The target is YbeD, a proposed lipoate regulatory protein from Helicobacter.

Target sequence: MDSNKPQITYPTLWEYRLITDDPRALLEQLPQILGRQDYKADLNHMSTHGKYTSLQLCLEVQSQEERDRLFSALSTHAFVKWVL

Starting nanobody, numbered sequentially along its chain: EVQLVESGGGLVQPGGSLTLSCAASGFISSDNAFAWYRQAPGKKRELVAGILGSGLFEYMDSVKGRFTISRDNAKNSVYLQMNSLRAEDTAVYYCATNSNPKSRYFDVWGQGTLVTVSS

Structure prediction before any mutation:
């Protein structure tokens, strides 16, 4: 447990930044990965690699447990190369 | 065990410059990725810049052209050069790395260094 991390008050809007080489497929999979559809997902271009796309995913999370569960689901998914 | 220590924060006037340093210790190699994040009071932590491996760099839009991330593998250190600083850059800045080089997320964090941009 890292007591030096900033404390977060829930519920809160949380942003995941995802790196993918198949943004259309990732967008199609997001509802299944997240188990919900009440989110915003926006694509951005990567500055140094043309085949990768940065996706900003924003949604309200109710607890650290939910935040960590979503993080784990995203970070293990085949279409997600990085969770930033 | 990997540990990160940030340094170089301080008080600077708008338009000024600072260089932040992140010294990594423990089992770390050139295959580990690094990033700088920041968090202002009352706001969520946000990515500032990352060196993600294979020459893959990421910057948040508001810092592009002003901030540069770099690394010195011989010293296991990562730097953030911050130029043209603005009041909105005021935050605690954190260095992060992936303790397992094959992991696709950051799981080791430093304690942070405070940057205050104020006239």

All structures and binding outcomes described here are computed predictions, not experimental measurements.

## Design 1: R104K

The CDR3 replacement R104K increases predicted affinity over the starting nanobody. The arginine hydrogen-bonds to the backbone of target S75, T76, H77 and V80 and rests against T76 and K81. Lysine keeps the bonds to H77 and V80, lies against V80 and K81, and preserves a main-chain hydrogen bond with target V83. Its compact ammonium group may suit this backbone site better than the broad guanidinium, despite reaching fewer partners. This design becomes the incumbent.

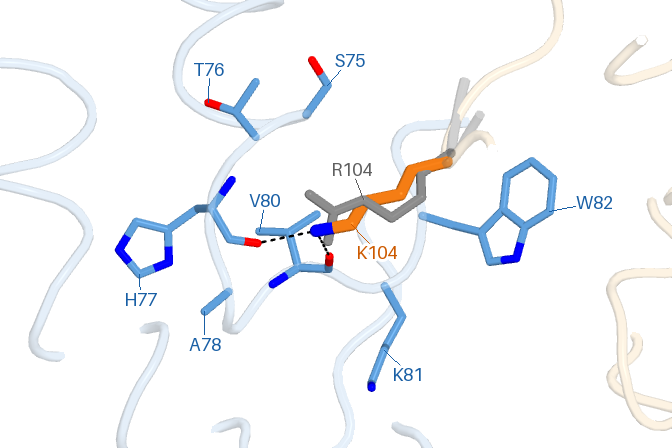
R104K beside target S75–A78 and V80–W82, with the old side chain gray, the new one orange and target residues blue. The close-ups each come from a single predicted structure, whose polar contacts are dashed; the text follows the consensus of the predictions, so the two can differ.

## Design 2: G55S

G55S, in CDR2, leaves predicted affinity essentially unchanged. Glycine only grazes target H49, whereas serine settles against it. The added contact brings no evident benefit, and the incumbent keeps its glycine.

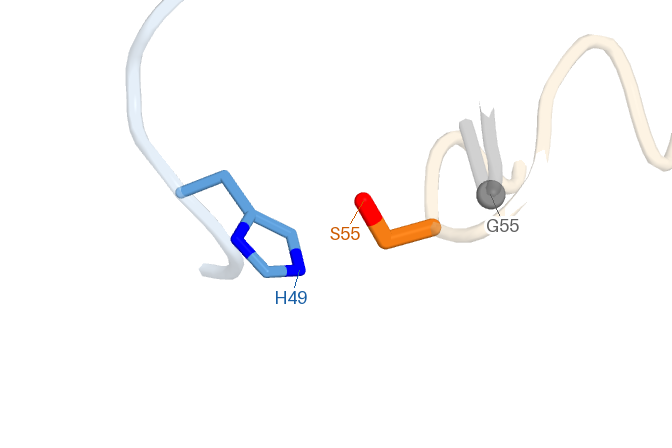
G55S next to target H49.

## Design 3: A33L/Y105F

The pair A33L/Y105F underperforms in silico. In the incumbent, A33 of CDR1 sits against target W82, and Y105 of CDR3 meets target F71 and S75. The variant cannot be placed reliably on the target. Leucine may crowd the tryptophan, or the tyrosine hydroxyl may be missed, but the two effects cannot be separated. Neither replacement is kept.

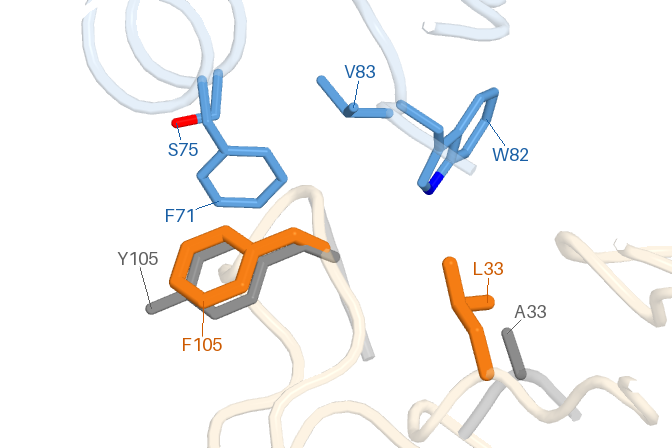
A33L/Y105F with target F71, S75, W82 and V83.

## Design 4: K104P

K104P is predicted to impair binding severely. The incumbent's lysine bonds to the backbone of target H77 and V80, while its own main chain pairs with target V83. Proline has neither a side-chain donor nor a backbone NH, and it restricts the shape of the loop. These losses plausibly explain why no dependable complex emerges. Lysine stays.

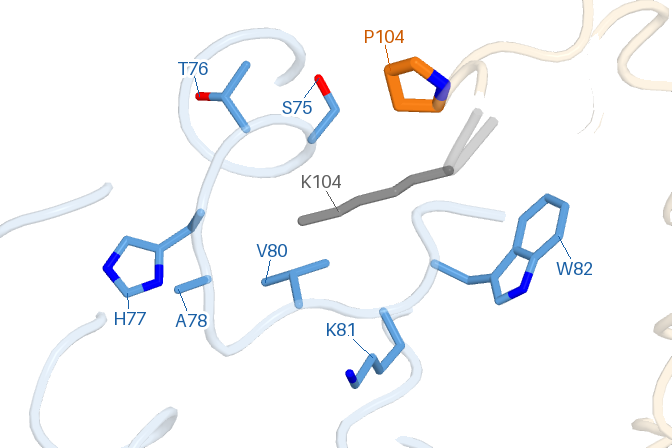
K104P, laid onto the earlier design's pose, with target S75–A78 and V80–W82.

## Design 5: K104L/F106A

With K104L/F106A, predicted affinity decreases sharply. A leucine side chain cannot reproduce the lysine's hydrogen bonds to the target backbone, and alanine removes the ring that binder F106 lays against target W82 and L84. The binding arrangement becomes uncertain. Either the polar loss or the hydrophobic loss could be responsible, and the incumbent stands.

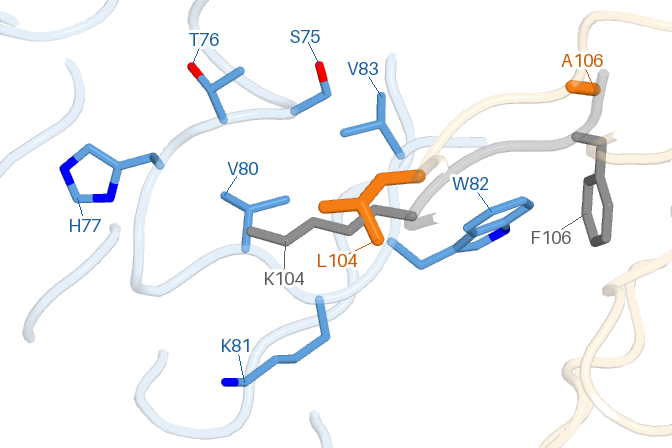
K104L/F106A among target S75–H77 and V80–V83.

## Design 6: S103L

S103L outperforms the incumbent in silico and is carried forward. Serine and leucine at this CDR3 position both make only glancing contact with target W82, and elsewhere binder K44 loses a hydrogen bond to target T12. The contacts do not explain the gain.

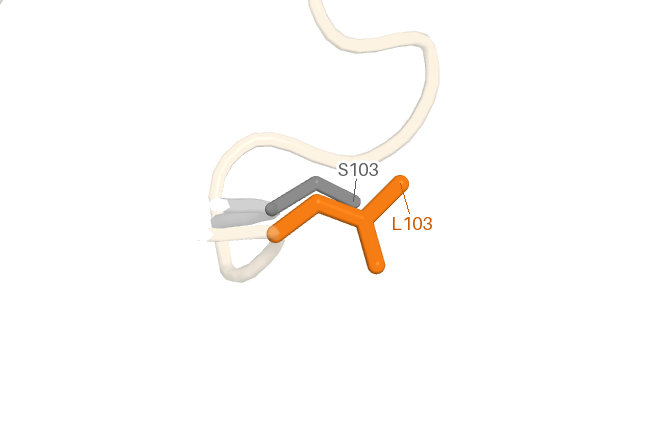
S103L, with no target residue close enough to be drawn.

## Design 7: N98Y/Y105M

Predicted affinity decreases greatly with N98Y/Y105M. In the incumbent's CDR3, N98 leans on target W82 and Y105 on target F71, but the variant has no trustworthy bound structure. A large ring at 98 may not fit beside the tryptophan, and flexible methionine at 105 gives up an aromatic pairing. Either could contribute, and both are discarded.

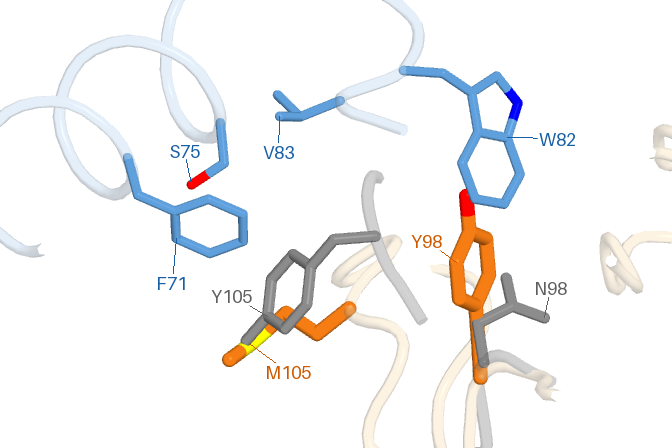
N98Y/Y105M, superposed on the earlier design's pose, with target F71, S75, W82 and V83.

## Design 8: L52F/E58L

L52F/E58L performs about as well as the incumbent in silico. At binder position 52, phenylalanine retains leucine's packing against target W82 and L84 but loses a backbone hydrogen bond to W82. At 58, glutamate's salt bridge with target R17, hydrogen bond to target S54 and contact with M46 give way to leucine packing against target I19 and T48.

Elsewhere, binder L47 reaches target M46, and binder Y59 and D61 form hydrogen bonds with target S47. Gains and losses appear to balance, and the incumbent is retained.

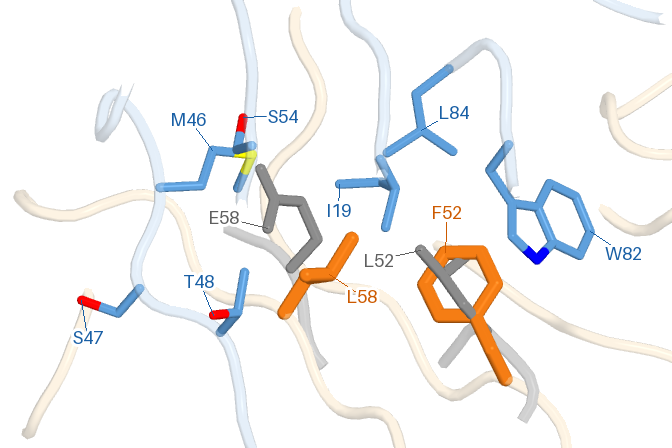
L52F/E58L with target I19, M46–T48, S54, W82 and L84.

## Design 9: G55H/K104D

G55H/K104D underperforms by a wide margin in silico and is dropped. Binder G55 has no stable contact to lose, whereas K104 donates hydrogen bonds to the backbone of target H77 and V80. Aspartate would present a negative charge to carbonyl oxygens that need a donor. This is a plausible cause, but the variant yields no reliable complex and the histidine may also contribute.

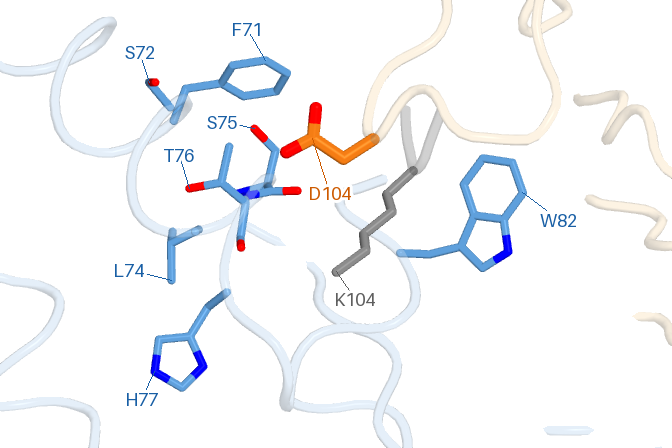
K104D, laid onto the earlier design's pose, with target F71, S72, L74–H77 and W82.

## Design 10: L52I

L52I is predicted to impair binding. Isoleucine still touches target W82 and L84, but the backbone hydrogen bond to W82 disappears. New contacts from binder Q39 to target P6, L56 to I19 and K104 to the S75 backbone do not compensate. Branching closer to the main chain may alter how the residue sits, even at identical size. Leucine remains.

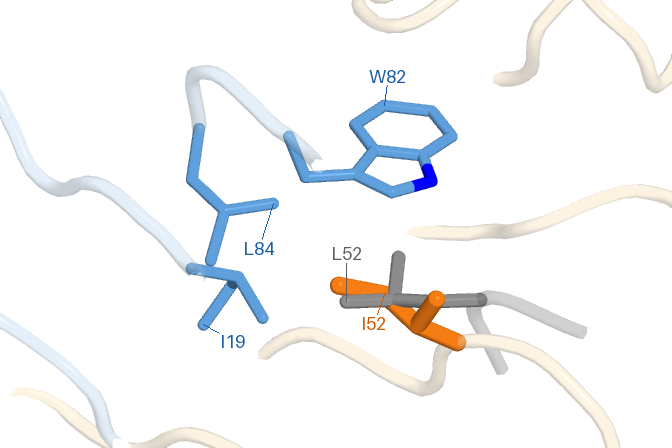
L52I beside target I19, W82 and L84.

## Design 11: L52Y

L52Y causes a large decrease in predicted affinity and is rejected. Leucine lies against the nonpolar side chains of target W82 and L84, whereas the tyrosine variant finds no convincing placement. Since phenylalanine is accommodated in design 8, the hydroxyl may be costly to bury or may extend too far. The comparison is imperfect because that design also carries E58L.

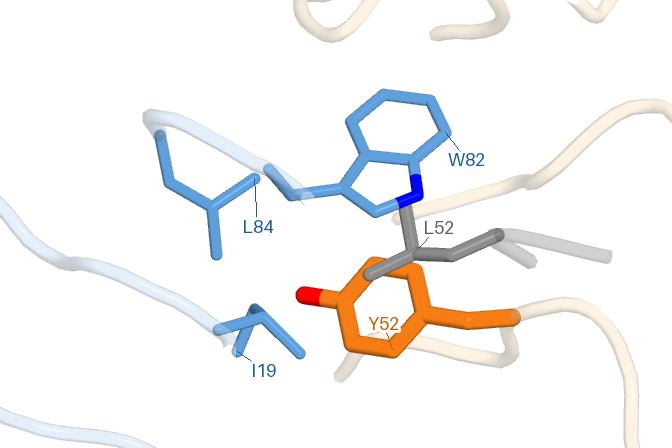
L52Y beside target I19, W82 and L84.

## Design 12: E58W

E58W is predicted to impair binding strongly. Tryptophan contacts target M46 and L84 but forfeits glutamate's salt bridge with target R17 and hydrogen bond to target S54. Binder L52 also loses its bond to W82 and its contact with L84. Design 8 gives up the same polar interactions without a net penalty, which suggests that the bulky indole disturbs neighboring packing. The incumbent is unchanged.

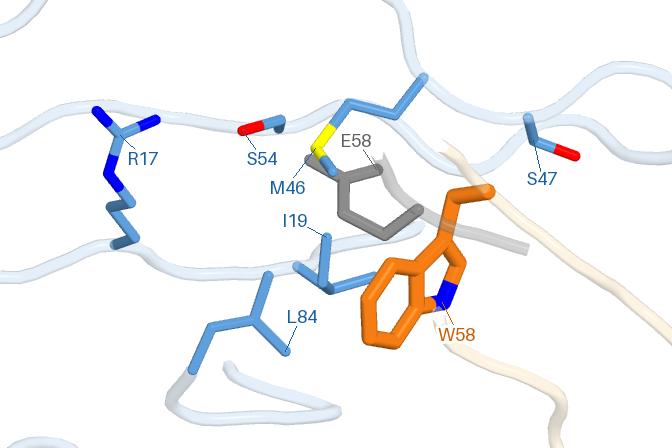
E58W among target R17, I19, M46, S47, S54 and L84.

## Design 13: F106L

Predicted affinity decreases with F106L. Phenylalanine spans target W82 and L84, while leucine reaches only L84. A new contact between binder L47 and target R17 does not make up the difference. The breadth of the aromatic ring seems to matter as well as its hydrophobicity, and F106 is kept.

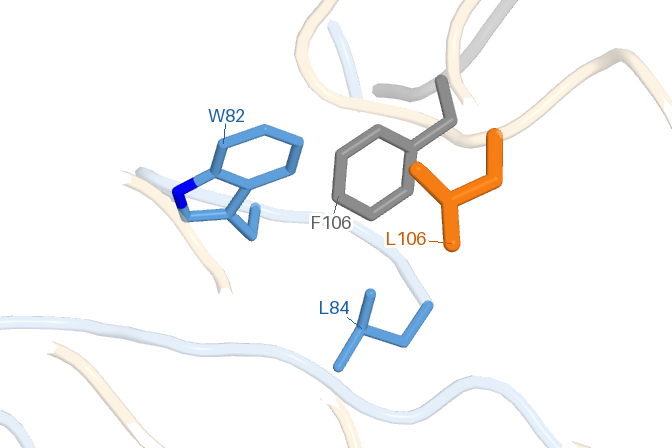
F106L with target W82 and L84.

## Design 14: S54P/G55D

The CDR2 pair S54P/G55D is predicted to improve binding. Neither original residue holds a lasting contact in the incumbent, and the new proline has none either. D55, however, rests against target H49 and makes a backbone hydrogen bond to target T48. Binder K44 regains its bond to target T12, while L52 loses its bond to target W82.

Proline may stiffen the loop while aspartate extends the interface, although their contributions are not isolated. Both enter the incumbent.

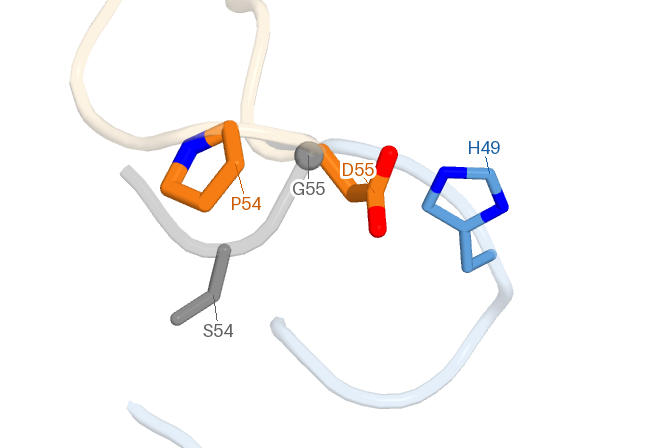
S54P/G55D near target H49.

## Design 15: F57T/E58V

F57T/E58V increases predicted affinity and becomes the incumbent. Binder position 57 exchanges a marginal contact with target S47 for one with H49. At 58, the salt bridge to target R17, hydrogen bond to target S54 and packing against L84 vanish, and valine merely brushes I19 and M46. Binder Y37 also leaves target L84, and K44 leaves target T12 and W14.

These losses do not explain an improvement. Two β-branched residues might stabilize the binder's local strand, but this is conjecture, and neither can be credited alone.

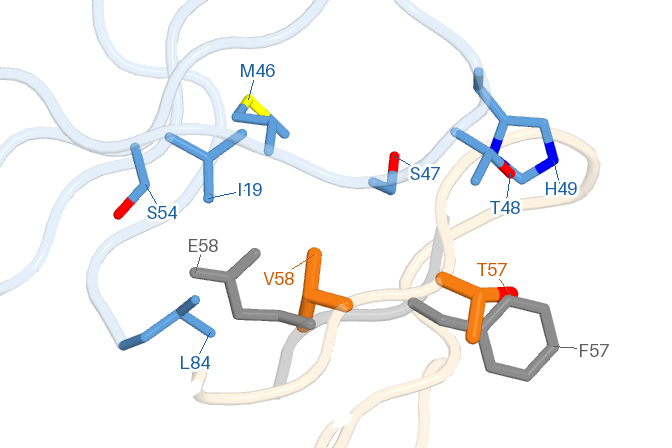
F57T/E58V with target I19, M46–H49, S54 and L84.

## Design 16: L103Q/K104N

L103Q/K104N makes no appreciable difference to predicted affinity. Glutamine, like leucine, only skims target W82. Asparagine bonds to the backbone of target S75 and V80 instead of H77 and V80, keeps the V83 pairing and K81 contact, and adds packing against S75 and W82. Hydrogen-bond donation thus appears more important at 104 than positive charge. The incumbent retains L103 and K104.

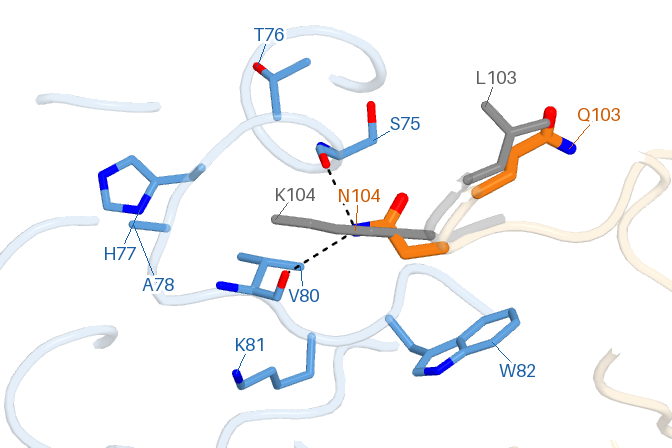
L103Q/K104N with target S75–A78 and V80–W82.

## Design 17: L56G

L56G underperforms in silico and is not adopted. Leucine sits against target Y52, whereas glycine makes no persistent contact. Binder D55 now engages that tyrosine and Y37 returns to target L84, but N98 loses target W82. The rearrangement apparently cannot replace the leucine's nonpolar surface, and glycine may also loosen CDR2.

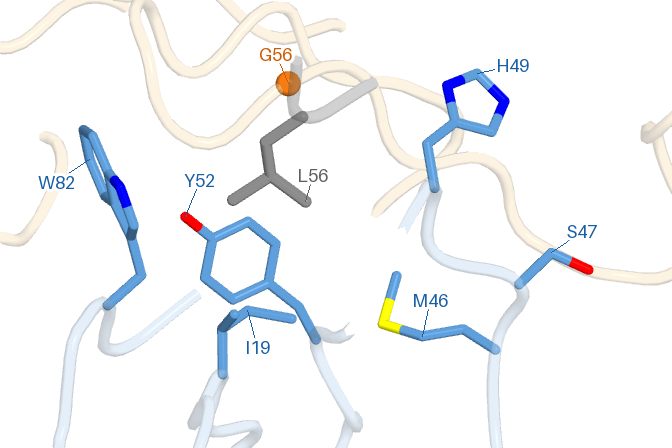
L56G among target I19, M46, S47, H49, Y52 and W82.

## Design 18: L52Y/Y105W

With L52Y/Y105W, predicted affinity decreases steeply. The binder's new tyrosine still meets target W82 and L84, and its new tryptophan touches target S75 as well as F71. However, binder N98 separates from W82 and F106 from L84, suggesting that the larger rings displace their neighbors. L52Y alone is strongly unfavorable in design 11, so Y105W need not be at fault. The incumbent stands.

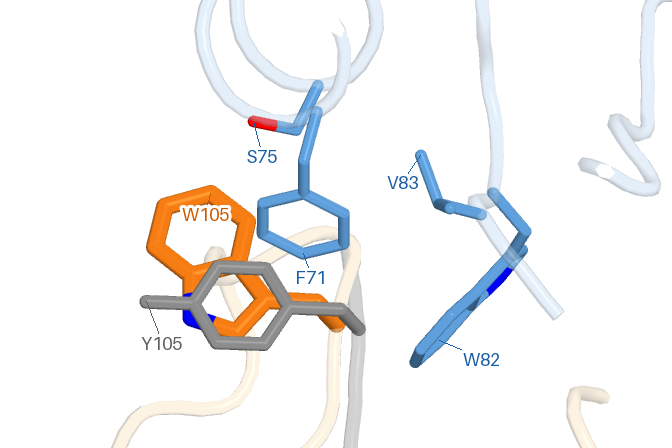
Y105W with target F71, S75, W82 and V83.

## What the target wants from a binder

The best variant overall is design 15, which carries S54P/G55D/F57T/E58V/S103L/R104K. It far outperforms the starting nanobody in silico, and its interface is modelled with confidence.

Final sequence: EVQLVESGGGLVQPGGSLTLSCAASGFISSDNAFAWYRQAPGKKRELVAGILGPDLTVYMDSVKGRFTISRDNAKNSVYLQMNSLRAEDTAVYYCATNSNPKLKYFDVWGQGTLVTVSS

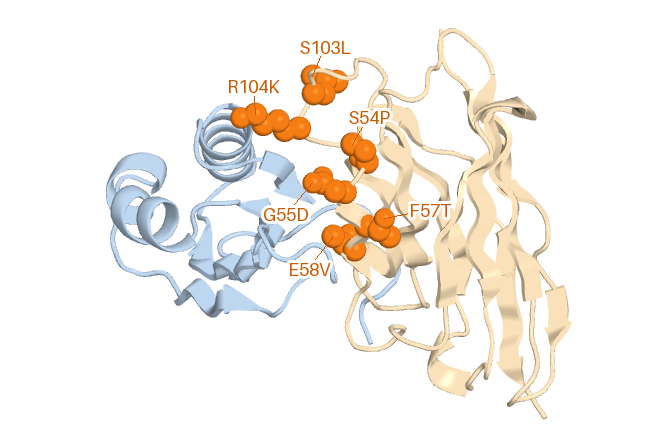
The whole final complex, with the target pale blue, the binder pale orange and side chains that differ from the start as orange spheres.

The predictions favor closely fitted packing around target W82 and L84. Binder L52 and F106 span both residues, with A33 and N98 against the tryptophan and L47 against the leucine. Leucine is preferred to isoleucine or tyrosine at 52, and phenylalanine to leucine at 106. Around this core, binder L56 supplies a hydrophobic partner for target Y52, and Y105 an aromatic one for target F71, although positions 33, 98 and 105 are varied only in pairs.

The other anchor is polar. Binder position 104 pairs its main chain with target V83, and the predictions favor a side chain that donates hydrogen bonds to the target backbone between S75 and V80. Lysine outperforms arginine, and asparagine is comparable to lysine when accompanied by L103Q. They also favor L103, P54 with D55, and T57 with V58, even though these residues make little direct contact. The salt bridge to target R17 appears dispensable.

The replacements to avoid, by these predictions, are proline at 104, tryptophan at 58, tyrosine at 52 and glycine at 56. Paired replacements also caution against nonpolar or acidic side chains at 104 and added bulk at 33 or 98, beside target W82.